Interviewer: The target is an HTH gntR-type domain-containing protein from Thermoanaerobaculum, with this sequence: MNLNLDPTDPTPLWSQLAQRLRELVATGRLAPGDPVPSVRVLARQLTLNPATVSKALQALVAEGVFTVRRGEGTFVAPDPPRMSDQQRRQALAKAAFGYAVQARTLRASLGEAQDALAQQWAQLDQNRGEP

The starting nanobody is: QVQLQESGGGLVQAGGSLRLSCAVSGIIFYENIMYWYRQAPGKQRELVAIIKVFGFTNYADSAKGRFTISRDNTKNTVYLQMDNLKPEDTAVYYCNAESVDGQYWGQGTQVTVSS

The two are predicted to dock like this:
Amino acid sequence: MNLNLDPTDPTPLWSQLAQRLRELVATGRLAPGDPVPSVRVLARQLTLNPATVSKALQALVAEGVFTVRRGEGTFVAPDPPRMSDQQRRQALAKAAFGYAVQARTLRASLGEAQDALAQQWAQLDQNRGEP
Amino acid sequence: QVQLQESGGGLVQAGGSLRLSCAVSGIIFYENIMYWYRQAPGKQRELVAIIKVFGFTNYADSAKGRFTISRDNTKNTVYLQMDNLKPEDTAVYYCNAESVDGQYWGQGTQVTVSS
Repeated sequence: MNLNLDPTDPTPLWSQLAQRLRELVATGRLAPGDPVPSVRVLARQLTLNPATVSKALQALVAEGVFTVRRGEGTFVAPDPPRMSDQQRRQALAKAAFGYAVQARTLRASLGEAQDALAQQWAQLDQNRGEP
Repeated sequence: QVQLQESGGGLVQAGGSLRLSCAVSGIIFYENIMYWYRQAPGKQRELVAIIKVFGFTNYADSAKGRFTISRDNTKNTVYLQMDNLKPEDTAVYYCNAESVDGQYWGQGTQVTVSS
């Protein structure tokens, strides 16, 4: 997985980073209770300003996606909140459109595209850390 | 004491696939950077892939689209999935762990791709 932040996007970098981290939690790549590296480690490794990283993490703590344990650091919350219904529907529609375009480019039938999706969905339930 | 243990190398025909593994102990795995390098006979060791915190990755141009680095923090293991292998991918593959205290190397695993 690549960090796909775009400085030319009108969305601030900290907001883009927060969204990528929400996606990692939502897909299970970051599991409840997982430790989150420090601002210093993240800023160095992701080549980002520490203020950008700090603001993203603070937003995720305020949303209940991450939690701070005093003296221990930041962790993925045990029950992270869900997106609003509207946000969820919009995100799902955008992803489905991109998939549909790719499936048509490959000349897949609707049934073929649906079967492939169902197979990938089933693999996500196993949560074994394979990409 | 930091130890890196590579496995999964071998002989494979061109167009085939291999998956390399590197088990790591003795460091805080979820915060470190993991690398795969390779070295063909008579050539300099070259970077193949990087995986950072949260699974963010970078690839050498020669690996893009064919190789996938991944990590499993519950098993302290990094992987290199190599698809559509070519004879020029023949090399000893090394994993490397970067921590605050320095870099640590495995002993390497041989990958040989026949025509």

Designer: Every structure and binding effect here comes from calculation rather than measurement.

Interviewer: Numbering sequentially along each chain, the first candidate is G55Y, in the nanobody's CDR2. How does it fare?

Designer: Predicted affinity is higher, so it becomes the working design. Gly55 only grazes the target's Met1. Tyrosine rests against target Leu24 and Arg29 and hydrogen bonds to the Arg29 backbone. The pose also shifts, bringing the binder's Phe56 against target Asn4 and Leu5. The gain plausibly comes from a long side chain reaching surface that glycine leaves unused.

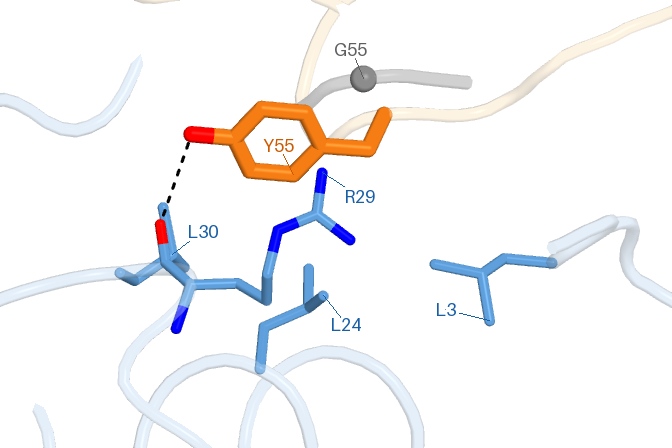
G55Y is shown with target Leu24, Arg29 and Leu30, with the old residue in gray, the new in orange and the target's residues in blue. Here and below, any dashes link polar atoms that lie close in one sampled model; the description keeps to bonds found in a majority of the models.

Interviewer: What about F54S, next door?

Designer: It ranks far lower, and we keep Phe54. That ring sits among the target's Leu21, Leu24, Leu30, Val36, Pro37 and Leu42, a hydrophobic pocket built from helices and loops. With serine, the nanobody cannot be placed reliably on the target. A small polar side chain would leave the pocket mostly empty, which suggests that the phenylalanine is an anchor.

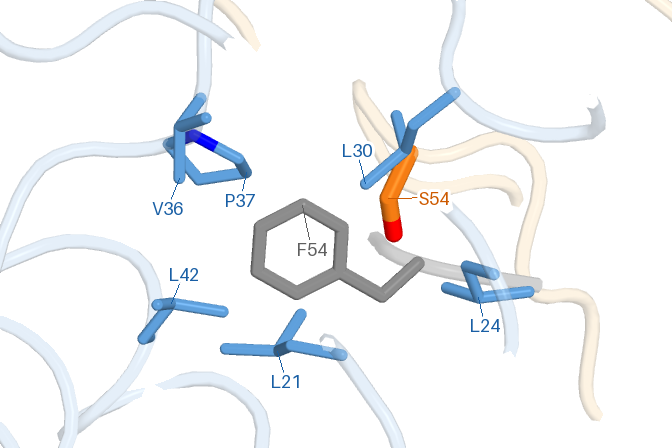
F54S is shown with target Leu21, Leu24, Leu30, Val36, Pro37 and Leu42.

Interviewer: And Y55V?

Designer: That is a poorer predicted binder than the working design, so Tyr55 stays. Valine still meets target Leu24 but loses both the contact with Arg29 and the hydrogen bond to its backbone. The binder's Phe56 also comes away from target Asn4 and Leu5. Hydrophobicity alone seems insufficient here, since valine lacks tyrosine's reach and its hydroxyl.

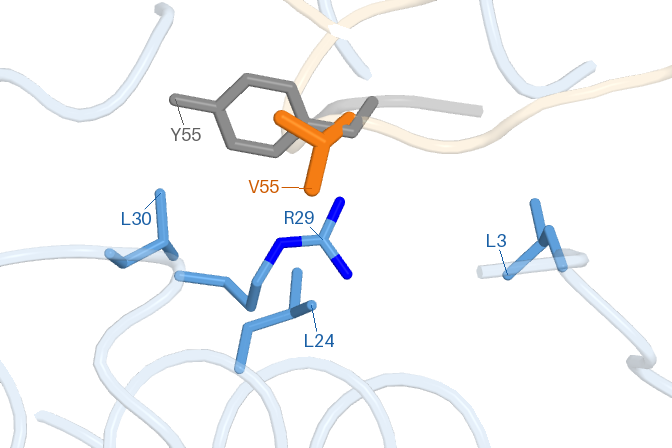
Y55V appears beside target Leu3, Leu24, Arg29 and Leu30.

Interviewer: What does the calculation make of F54Y?

Designer: It strongly disfavors the swap, and the working design is unchanged. Tyrosine adds only a hydroxyl, yet no dependable binding arrangement emerges. My inference is that the leucine-rich pocket around the binder's Phe54 has little room for that group, or no partner for it. Burying a hydroxyl is costly unless a new hydrogen bond replaces those it makes with water.

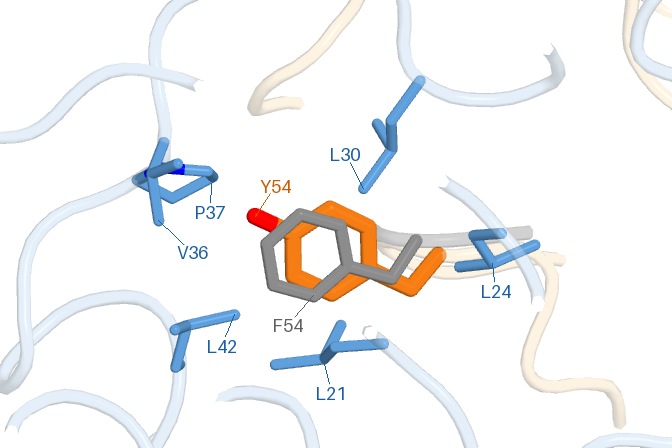
F54Y is drawn among target Leu21, Leu24, Leu30, Val36, Pro37 and Leu42.

Interviewer: How does E31H, in CDR1, compare?

Designer: Predicted affinity is lower, so Glu31 remains. The glutamate lies against target Pro37 and makes a backbone hydrogen bond to Gln45. Histidine keeps both and adds target Pro35, but the pose shifts and the binder's Tyr30 loses Pro37. The ring may gain its contact at its neighbor's expense, fitting less easily than a flexible glutamate.

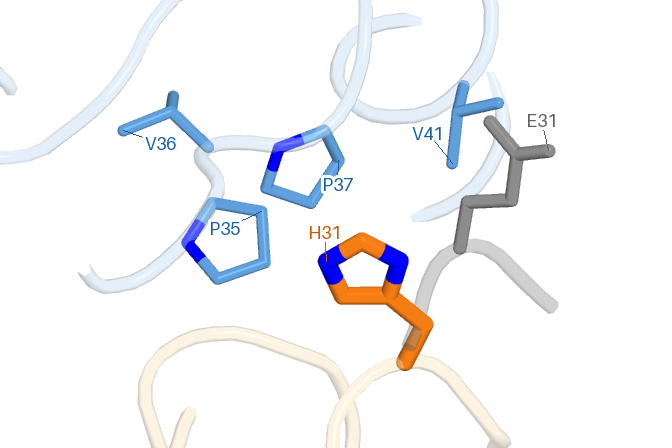
E31H is shown near target Pro35, Val36, Pro37 and Val41.

Interviewer: What happens with N32A?

Designer: This CDR1 swap ranks higher and joins G55Y in the working design. Asparagine and alanine each just brush the target's Gln45, so the contacts do not explain the result. Alanine might suit the loop's shape better, but that is conjecture.

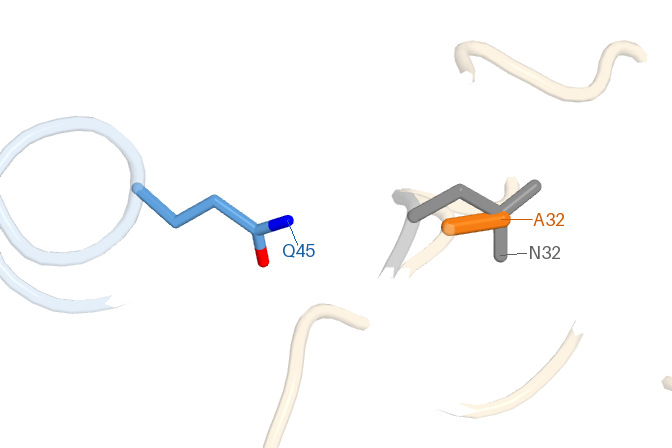
N32A appears with target Gln45.

Interviewer: Staying in that loop, what about Y30S?

Designer: The calculation disfavors it, and we retain Tyr30. The tyrosine lies on Pro35 and Pro37 in a target loop, whereas serine makes no lasting contact with the target. The binder's Glu31 loses its hold on Pro37 too. Aromatic rings stack well against proline, and serine probably offers too little surface to substitute.

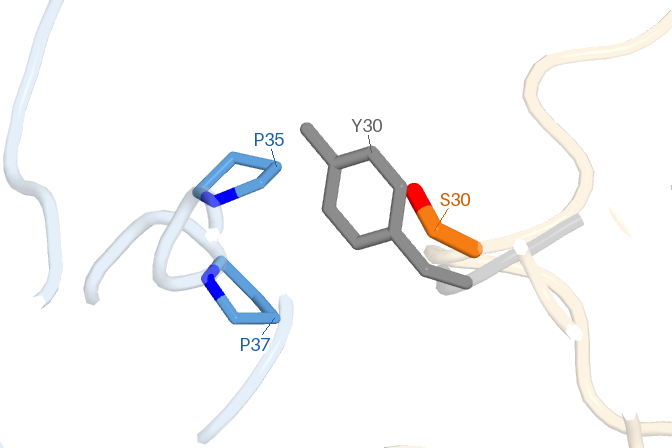
Y30S is drawn with target Pro35 and Pro37.

Interviewer: Where does E31W land?

Designer: It is a much poorer predicted binder and is set aside. In the working design, Glu31 fits against target Pro37 and Val41 and keeps its backbone hydrogen bond to Gln45. Tryptophan leaves the placement of the whole nanobody uncertain. Together with histidine, this suggests a spot that handles rigid rings badly, especially large ones, although both swaps also remove a negative charge.

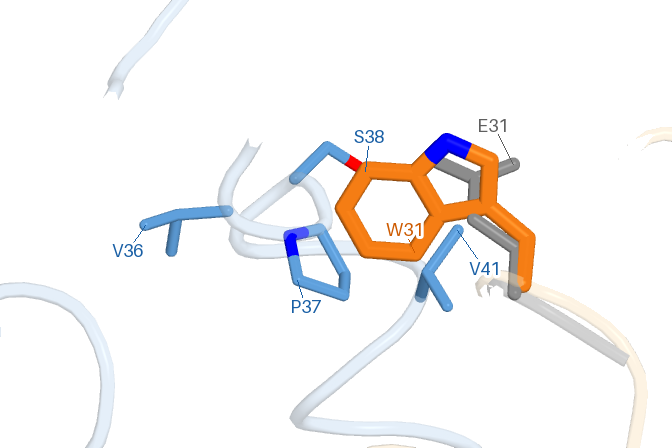
E31W, laid onto the earlier design's pose, is shown with target Val36, Pro37, Ser38 and Val41.

Interviewer: Back in CDR2, how does Y59F do?

Designer: It ranks about level, so the working design keeps Tyr59. The tyrosine only skims the target's Asn2, and phenylalanine has no persistent target contact. At the fringe of the interface, this hydroxyl appears to matter little.

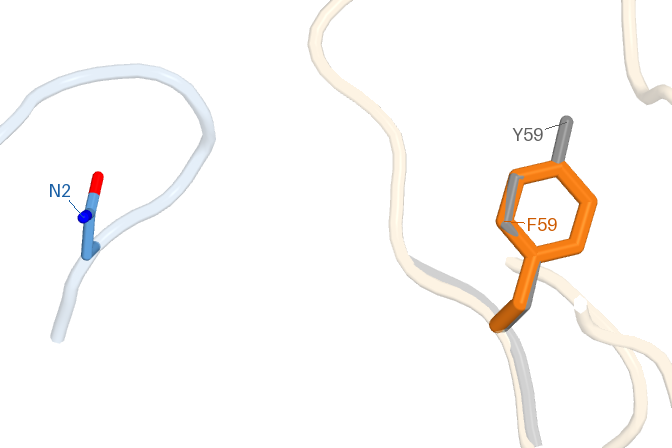
Y59F appears near target Asn2.

Interviewer: And F56W?

Designer: Predicted affinity is essentially unchanged, and the swap is not adopted. Phe56 touches target Asn4, Leu5, Leu17 and Leu46. Tryptophan keeps Leu46 and exchanges the others for Leu3, while the binder's Thr57 gains a backbone hydrogen bond to target Asn2. Meanwhile, binder Arg19 loses a salt bridge to target Glu130, and binder Tyr55 leaves target Leu24. The gains and losses may roughly cancel.

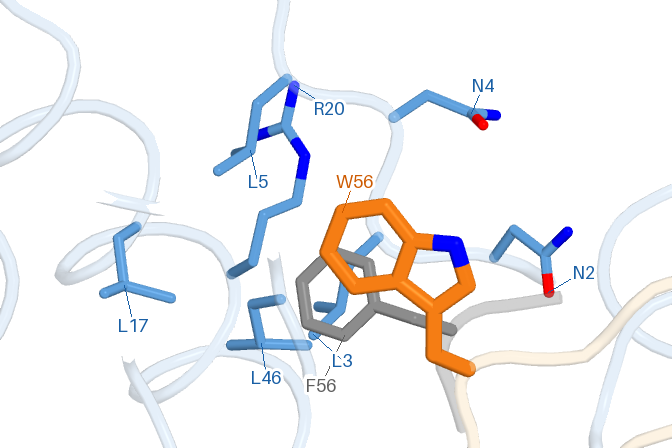
F56W is shown with target residues including Asn2, Leu3, Asn4, Leu5, Leu17 and Leu46.

Interviewer: What comes of T57Y?

Designer: The calculation has no real preference, so Thr57 stays. Threonine lightly touches the target's Met1 and Asn2, and tyrosine settles against Met1. Chain ends are often mobile, which may be why a closer contact there earns so little.

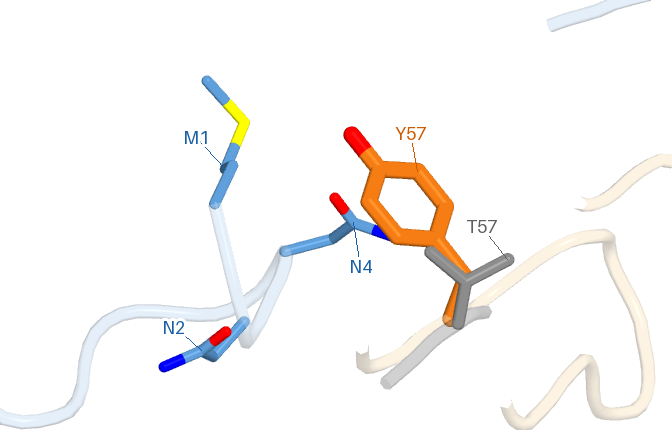
T57Y is drawn beside target Met1, Asn2 and Asn4.

Interviewer: How about F56I?

Designer: It is a better predicted binder, and the working design now carries it alongside G55Y and N32A. Isoleucine gives up phenylalanine's contacts with target Asn4, Leu5, Leu17 and Leu46 and rests against Leu3. As with tryptophan, binder Arg19 loses target Glu130 and binder Tyr55 loses target Leu24. This time, though, the binder's Glu31 gains a hydrogen bond to the backbone of target Ser38. A compact hydrophobic side chain may let the nanobody seat itself better, but the contacts only partly account for the gain.

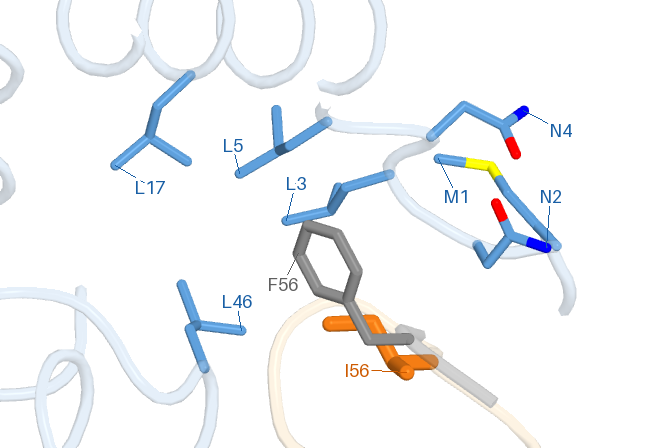
F56I is shown with target residues including Leu3, Asn4, Leu5, Leu17 and Leu46.

Interviewer: What is the result for I28T, in CDR1?

Designer: The ranking hardly moves, and Ile28 is kept. Neither side chain stays in contact with the target, so trading a hydrophobic group for a polar one presumably has little to act on.

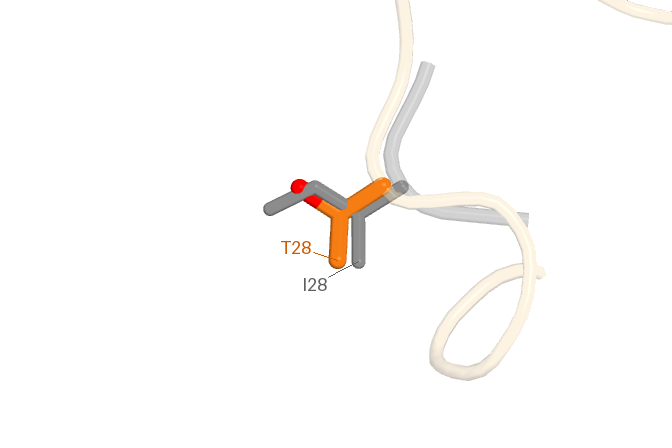
I28T is shown with no target residue close enough to be drawn.

Interviewer: And F54N?

Designer: Predicted affinity is far lower, so Phe54 stays. In the working design it nestles among target Leu21, Leu24, Leu30, Pro37 and Leu42, while the asparagine candidate has no trustworthy bound structure. An amide is smaller than the ring and needs hydrogen bond partners that these side chains cannot supply. Serine, tyrosine and asparagine differ in size but all bring a polar group, which I take to be their shared problem.

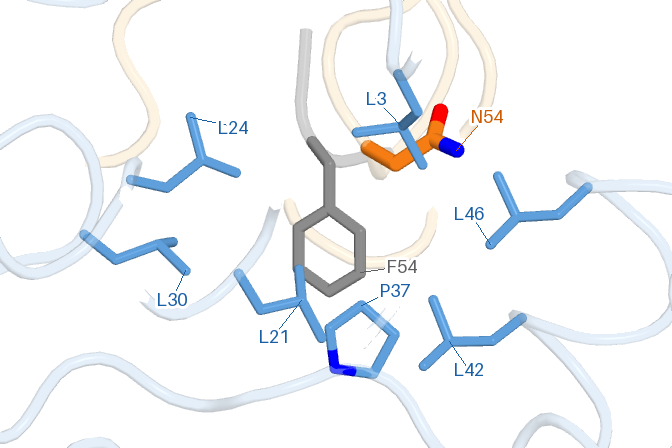
F54N, laid onto the earlier design's pose, appears with target residues including Leu21, Leu24, Leu30, Pro37 and Leu42.

Interviewer: What does E98D do in CDR3?

Designer: It is about an equal predicted binder, and Glu98 remains. In the working design, the glutamate makes only glancing contact with the target's Arg44, while the shorter aspartate forms a salt bridge to it. Salt bridges exposed to water often add little, which could be the case here.

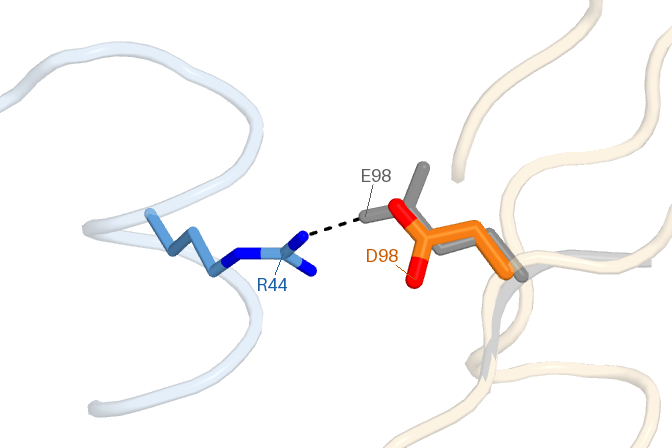
E98D is drawn with target Arg44.

Interviewer: Which design comes out best overall?

Designer: The one with N32A/G55Y/F56I, which ranks far higher than the start and has a confidently predicted interface. Its sequence is: QVQLQESGGGLVQAGGSLRLSCAVSGIIFYEAIMYWYRQAPGKQRELVAIIKVFYITNYADSAKGRFTISRDNTKNTVYLQMDNLKPEDTAVYYCNAESVDGQYWGQGTQVTVSS

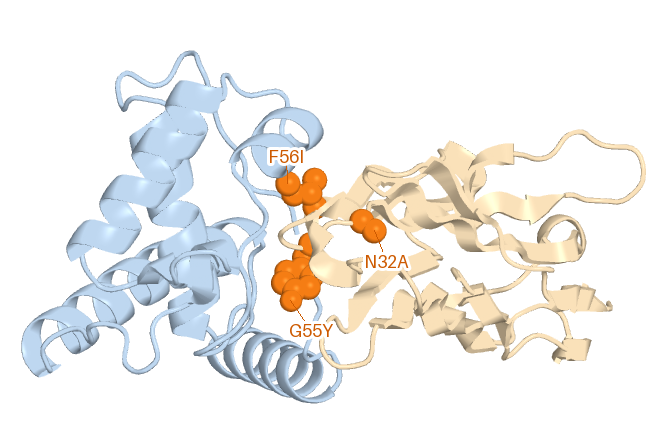
The whole final complex is shown with the target in pale blue, the binder in pale orange and the side chains changed by N32A/G55Y/F56I as orange spheres.

Interviewer: So what does this target want from a binder?

Designer: Above all, the predictions favor a nonpolar ring at binder position 54, where phenylalanine fills the target's leucine-rich pocket. Beside it, they favor Tyr55 reaching target Arg29 and its backbone, and a compact hydrophobic Ile56 against target Leu3. In CDR1, they favor aromatic Tyr30 over the target's Pro35 and Pro37, flexible Glu31 near its Ser38 and Val41, and a small alanine at binder position 32, for unclear reasons. The binder's Ile33, Lys52 and Val53 also meet target Gln45, with Val53 touching Pro37 and Leu42 as well, but those positions are untested.

The calculations argue against polar groups at binder position 54, bulky rings at 31, and short side chains at 30 or 55. They are largely indifferent to the swaps tried at binder positions 28, 57, 59 and 98, even where a swap adds a contact.